User: The target is a DUF2059 domain-containing protein from Gammaproteobacteria.

Target sequence: MKKSIILLFTMLFSFGVQASEKASAESVERLMALTEVPKMMDAMHAQMTNIFSGMSKQLNLTAEQQPAFDEYMRKLAVLLKQEMNWDKLKAPMIEIYANRFTEDEIQGLITFYESEIGQSMVKKMPLIMQDSAAISQQLMMSFMPKLKQLAQELQKDLANSKQADG

Starting minibinder: LLFLLFGFVFQQLQEELKEAIRESAEAYLRGADEDEVKELLKKVVKLYAKQFFFMVSFSKFGFPPQ

Modelled complex:
């Protein structure tokens, strides 16, 4: 399975003996619509407002500082939405994928994402990604104390070998 | 295994973004000059874009990035 994925990537980047048709902007745009990329941008903006509302407590703000912080965060959210929206990102994003994929590859992805299984993937993948991030966070939290302990033991071992005329 | 690597990279990107936002807010609250706040905001925008492109690449186009 992993070897098949690696071979597919190798084939995508191997243009040695014949000209490959660069993916058209229209096909890449169709693929982005099928996979709901604009909706992902909207979800990201919504997530950011939740991050902002939690940060006030982390900074231990005074009552005098709180209104200034709230106004700053509101302006930042507006700026991010103004600078990072689909109208502005669509063209450069299409260019990135059109430069990396052939038309045949994009058409193959379109066919897959038009299928019932492909659409199931569009709906389920964001949920799987959220679950994976949560599991990785849990693993990191449990692993960090063990990493700190290891680092302390290695520092002791390094200091001891220097004193032994290392 | 593939989704654990996604999760780790995603958490790293999100922590970098949160840190950049915190730094920009702290600079603003202490009255840092306009140029310092502007540079910190550029970093925020860059990390925000990086997170978006990473999520799109993994979920839709780069589903098998591994």

Advisor: All structures and binding effects here are model predictions, so experiments might show something different.

User: Binder Pro64, in a loop, has no steady target contact. What happens to affinity with P64V?

Advisor: Predicted affinity holds steady. Valine finds no lasting partner either, so the starting design remains the incumbent.

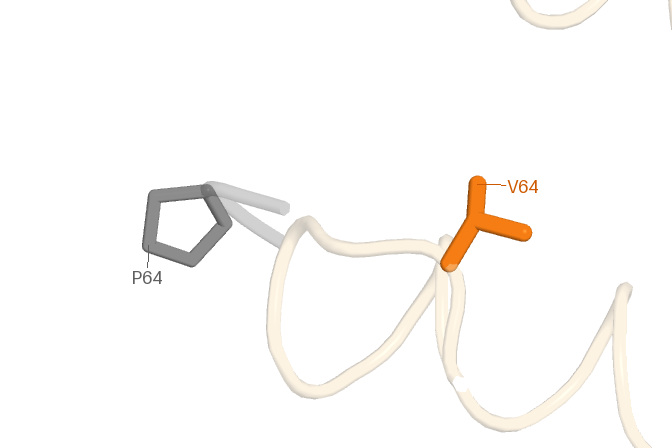
P64V, with the old binder overlaid on the new pose and no target residue near enough to draw; close-ups show old side chains gray, new ones orange and target residues blue. Here and below, any dashes link polar atoms that lie close in one sampled model; the text goes by what most predictions agree on, which may be fewer bonds.

User: Binder Gln51, in helix 2, rests against target Met44. Evaluate Q51L: better, worse or equivalent?

Advisor: Equivalent, as modelled. Leucine keeps that contact, and its greasier side chain apparently adds little.

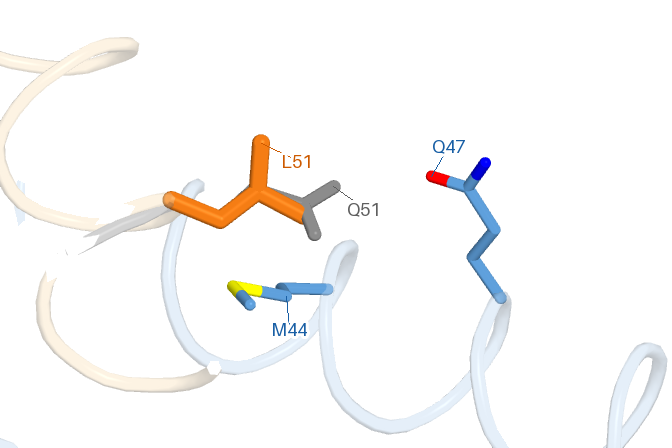
Q51L beside target Met44 and Gln47.

User: Binder Ala25, in helix 1, meets target Phe69 and Tyr72. Should I expect A25M to boost binding?

Advisor: No, expect no change. Methionine also reaches target Leu59 and Met73, but binder Leu29 loses target Phe69, perhaps offsetting the gain.

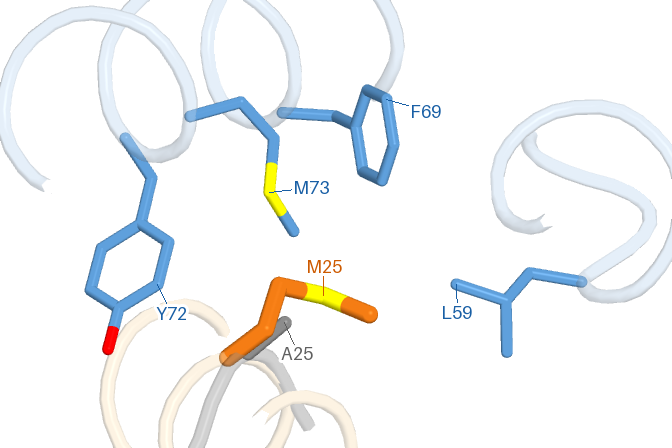
A25M among target Leu59, Phe69, Tyr72 and Met73.

User: Binder Ser24 hydrogen-bonds to target Tyr72. Is the S24G mutant an improvement?

Advisor: No, predicted binding is neither better nor worse. Glycine gives up the hydrogen bonding, though new packing by binder Leu41 on Tyr72 may compensate.

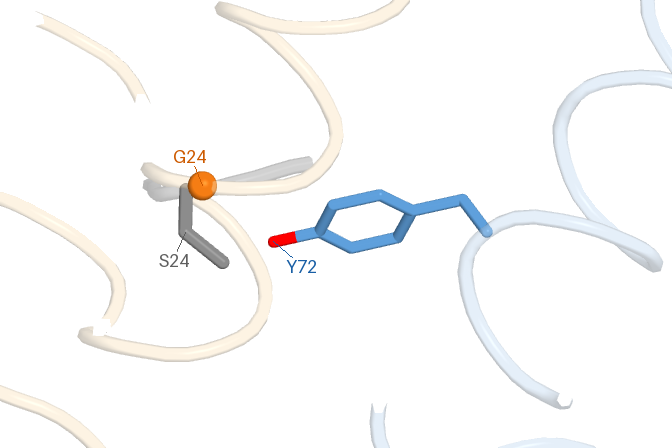
S24G beside target Tyr72.

User: Binder Leu4 makes a backbone hydrogen bond with target Ser136. Sort L4S: stronger, weaker or no change.

Advisor: No predicted change. Serine only grazes Ser136, while binder Phe3 gains a backbone bond to target Ser132, suggesting this end can resettle.

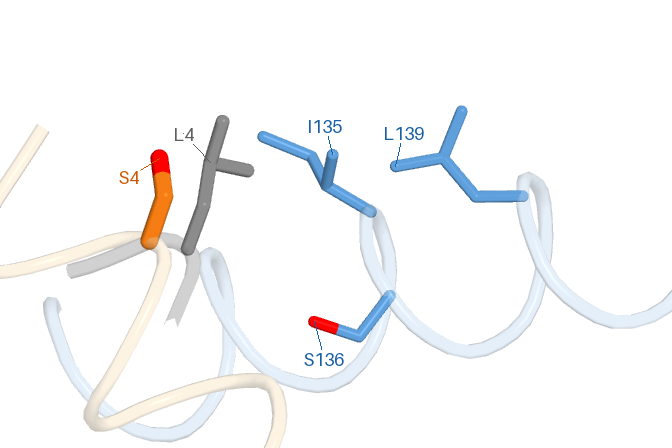
L4S near target Ile135, Ser136 and Leu139.

User: Binder Glu26 lies against target Leu59. What does E26Y do to affinity?

Advisor: Computed affinity stays level. The ring touches the same leucine and finds no additional partner.

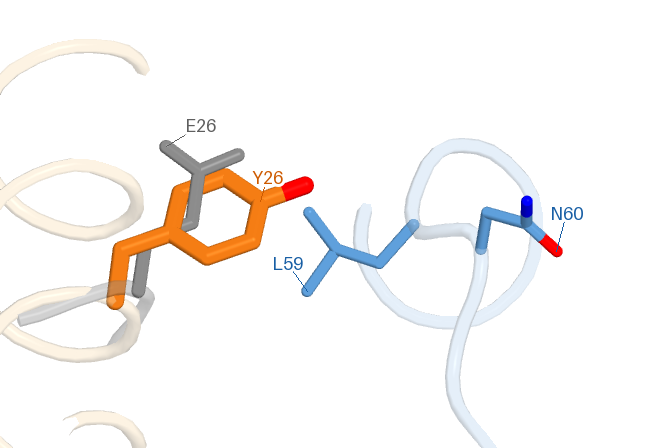
E26Y near target Leu59 and Asn60.

User: Binder loop residue Phe63 contacts target Met121 and Met125. How does F63I compare?

Advisor: It is predicted to be equivalent. Isoleucine loses both contacts, so they probably contribute little.

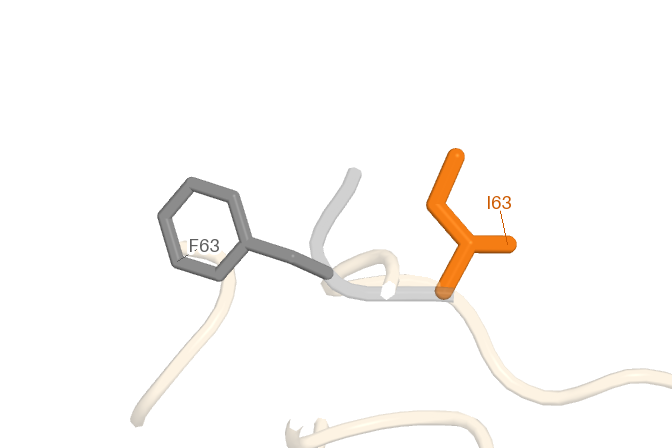
F63I, with the old binder overlaid on the new pose and no target residue near enough to draw.

User: Binder Phe53 leans on target Met93. Is a boost likely from F53V?

Advisor: No change is expected. Valine still reaches Met93, so a smaller hydrophobic group seems sufficient.

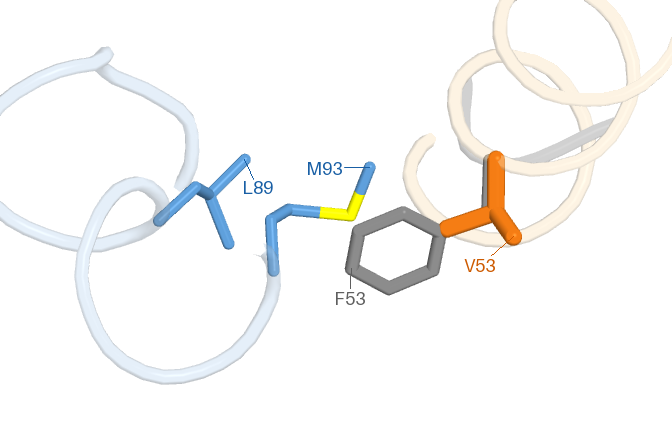
F53V near target Leu89 and Met93.

User: Binder Phe3 touches target Met125 and Ile128. Binder Lys60 touches target Thr35, with a backbone hydrogen bond to Tyr113. Does F3M with K60W improve binding?

Advisor: No, the prediction is a tie. Met3 keeps only Ile128. Trp60 spreads over target Leu31, Met32, Thr35 and Tyr97 and hydrogen-bonds to Thr35, but the Tyr113 bond goes, possibly a cost of its bulk.

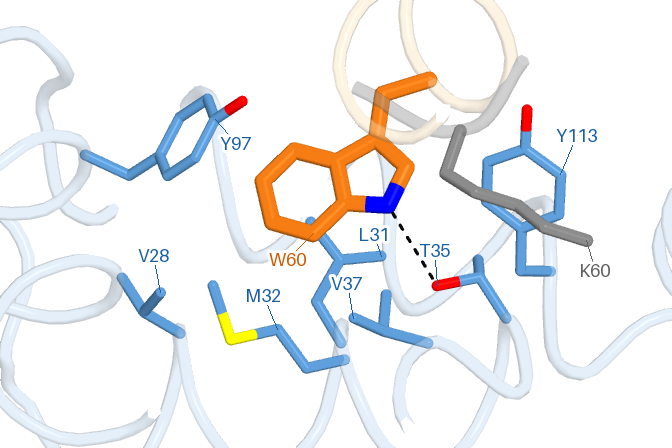
K60W among target Leu31, Met32, Thr35, Tyr97 and Tyr113.

User: Binder Tyr28 sits against target Ala68 and Tyr72. Where does Y28W fall, paired with F3M at that Met125 and Ile128 contact?

Advisor: Under no change, as modelled. Trp28 retains only Tyr72, while Met3 meets target Ile128, Met129 and Ser132. Contacts shift without evident profit.

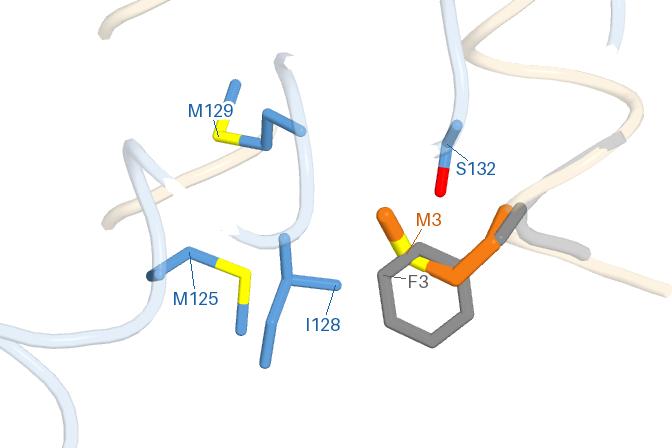
F3M near target Met125, Ile128, Met129 and Ser132.

User: What happens to affinity with F3M alone, replacing the ring that meets target Met125 and Ile128?

Advisor: It holds steady in the prediction. Methionine keeps just Ile128, so the ring looks dispensable.

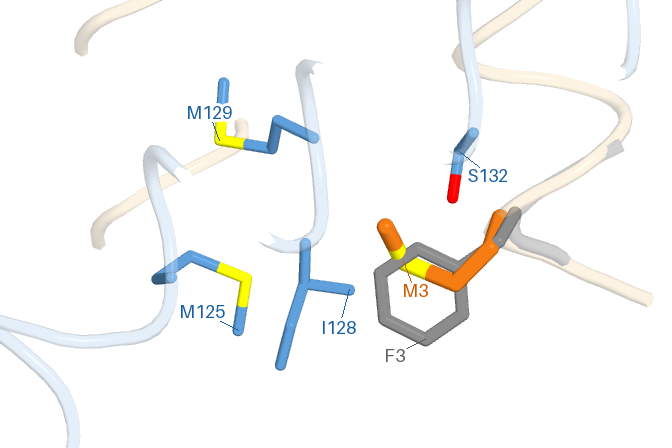
F3M alone, with target Met125, Ile128, Met129 and Ser132.

User: Binder loop residues Leu1 and Pro64 lack lasting target contacts. Is L1V with P64S better, worse or equivalent?

Advisor: Equivalent, by prediction. Val1 stays free and Ser64 merely brushes target Tyr113, so both seem peripheral.

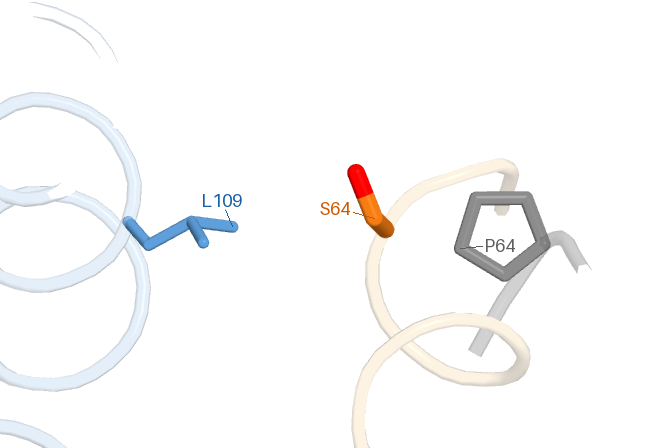
P64S near target Leu109, with the old binder overlaid on the new pose.

User: Binder Ser59 touches target Met129. Should S59N strengthen binding?

Advisor: No, expect no change. Asparagine exchanges Met129 for target Met40, Met125 and Pro126, nonpolar neighbours that probably offer its amide little.

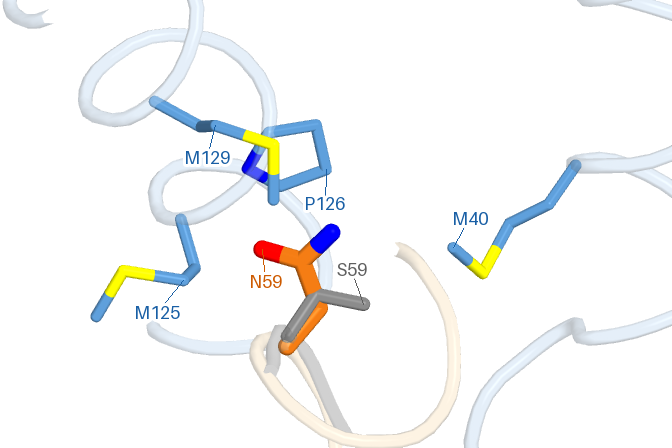
S59N among target Met40, Met125, Pro126 and Met129.

User: Binder Lys60, in helix 2, has its contact with target Thr35 and backbone bond to Tyr113. Is K60Q an improvement?

Advisor: Yes, a predicted improvement, and this mutant becomes the incumbent. Glutamine preserves the Tyr113 bond, and both packs against and hydrogen-bonds to target Thr35 and Tyr97. A neutral side chain slimmer than tryptophan plausibly suits this largely hydrophobic pocket. Helix 1 also shifts, with binder Phe10 moving from target Ala133 to Met129.

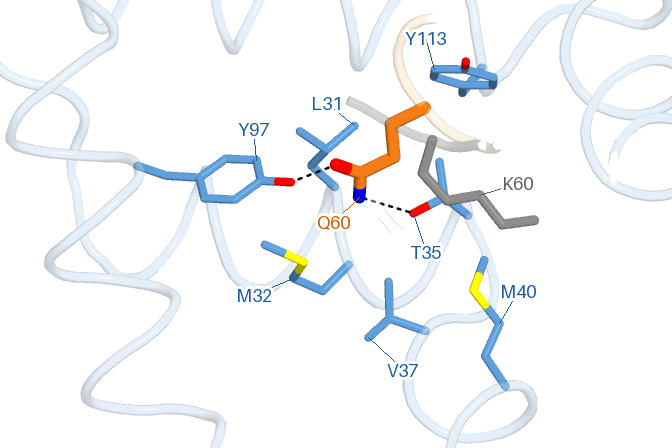
K60Q among target Leu31, Thr35, Val37, Tyr97 and Tyr113.

User: Binder Gln60 now bonds to target Thr35, Tyr97 and Tyr113, and binder Ala25 meets target Phe69 and Tyr72. Sort A25V with Q60I.

Advisor: No predicted change from the incumbent. Val25 adds target Met73. Ile60 packs against target Leu31 and Thr35, keeping only the backbone bond to Tyr113. Hydrophobic packing may substitute for glutamine's hydrogen bonds, though the paired edit clouds that reading. Gln60 stays.

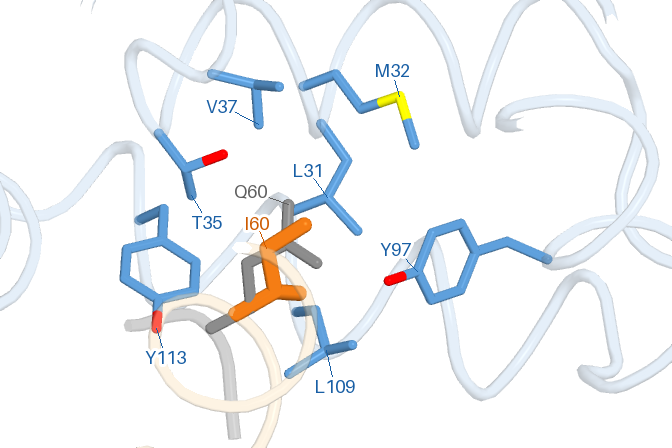
Q60I among target Leu31, Thr35, Tyr97 and Tyr113.

User: Binder Phe10 touches target Met129, and binder Met55 touches target Met40, Met44 and Met129. What do F10I and M55K together do to affinity?

Advisor: Modelled affinity is about the same. Ile10 keeps Met129, and Lys55 loses only Met40. Lysine's long hydrocarbon stem may partly imitate methionine.

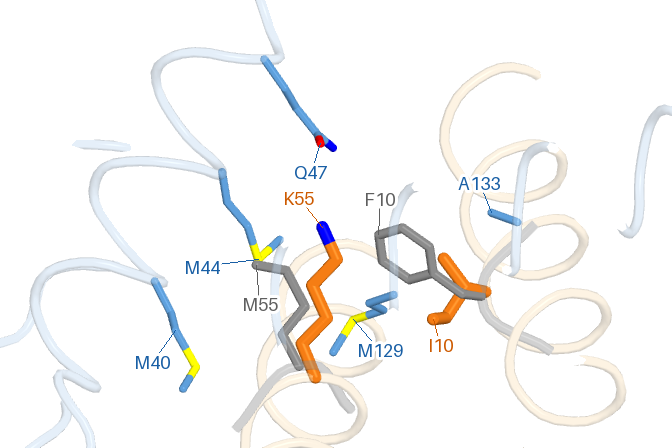
M55K and F10I near target Met40, Met44, Gln47, Met129 and Ala133.

User: Binder Gln11 rests on target Gln137. Evaluate Q11E.

Advisor: Equivalent in the model. Glutamate only skims target Ala133, Ser136 and Gln137, suggesting little depends on this side chain.

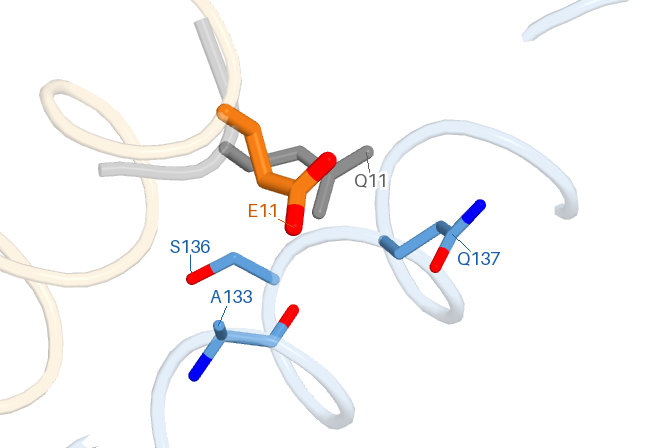
Q11E near target Ala133, Ser136 and Gln137.

User: Binder Phe10 contacts target Met129, while binder Ile21 nestles against target Met55, Met73 and Leu76. Should I expect a boost from F10Q with I21L?

Advisor: No, expect a decline, so the incumbent stays. Gln10 leaves Met129 and hardly reaches target Gln47. Leu21 keeps Met55 and gains target Phe52, but loses Met73 and Leu76. Binder Tyr48 also loses its bond to the backbone of target Met44. Either polarity at position 10 or altered branching at 21 could be responsible, since neither edit appears alone.

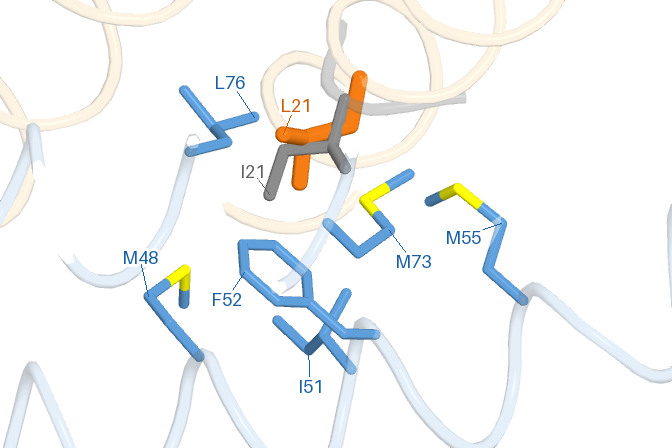
I21L among target Met48, Ile51, Phe52, Met55, Met73 and Leu76.

User: In helix 2, binder Tyr48 packs against target Met44, His45, Met48, Leu80 and Met84, hydrogen-bonding to His45 and the backbone of Met44 and His45. Binder Ser57 has no steady contact in the incumbent. Is Y48F with S57E an improvement?

Advisor: Yes, predicted binding improves, and this becomes the incumbent. Phe48 sheds the hydrogen bonds but keeps all that packing and adds target Met41. Binder Ile21 gains target Met48 and Ile51 while losing Leu76. The methionine-rich pocket may prefer a ring without a hydroxyl. Glu57 has no steady partner, but it could act indirectly, so the credit belongs to the pair.

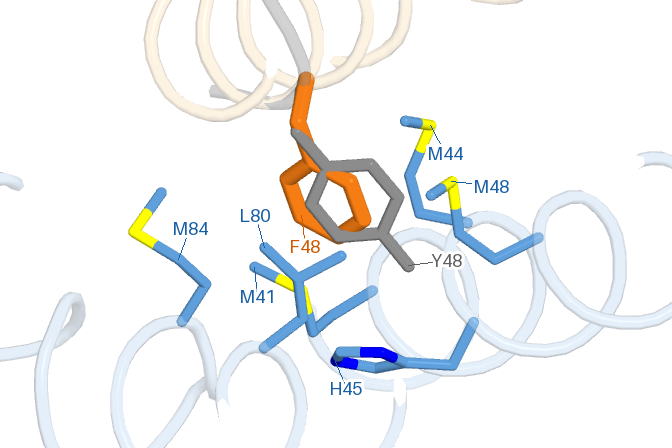
Y48F among target Met41, Met44, His45, Met48, Leu80 and Met84.

User: Which design is best overall?

Advisor: The one carrying K60Q, Y48F and S57E. It is predicted to bind better than the start, with a confidently modelled interface.

Final sequence: LLFLLFGFVFQQLQEELKEAIRESAEAYLRGADEDEVKELLKKVVKLFAKQFFFMVEFSQFGFPPQ

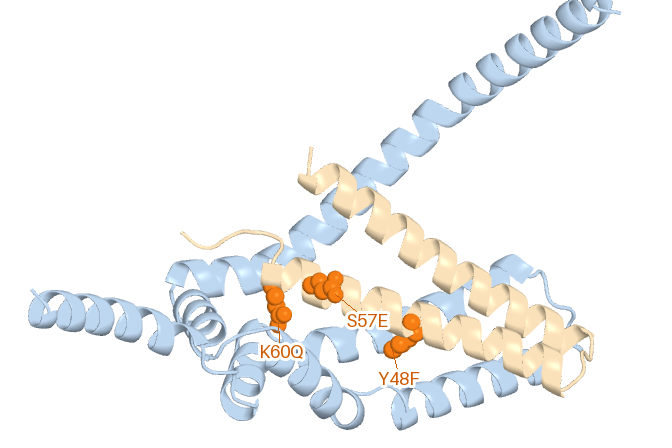
The whole final complex, with the target pale blue, the binder pale orange and side chains that differ from the start as orange spheres.

User: What does this target want from a binder?

Advisor: The predictions favor hydrophobic side chains laid along its methionine-rich helices. On binder helix 2, Phe48 fills the pocket around target Met44, Met48 and Met84, while Phe52 and Val56 cover target Val37, Met40 and Met93. Those two were never edited, so their importance is inferred from contacts. Position 60 appears to suit a neutral, medium-sized residue that keeps the backbone bond to target Tyr113, with glutamine also bonding to Thr35 and Tyr97.

On binder helix 1, the predictions favor keeping Ile21 against target Ile51, Met55 and Met73, and a hydrophobic residue at 10 against target Met129. Binder positions 25, 28 and 29 cover the patch formed by target Ala68, Phe69 and Tyr72, where larger residues at 25 or 28 bring no predicted gain.

The combination to avoid is glutamine at 10 with leucine at 21. Lysine or tryptophan at 60 looks less favorable than glutamine, and the edits tried near either end of the binder are expected to change little.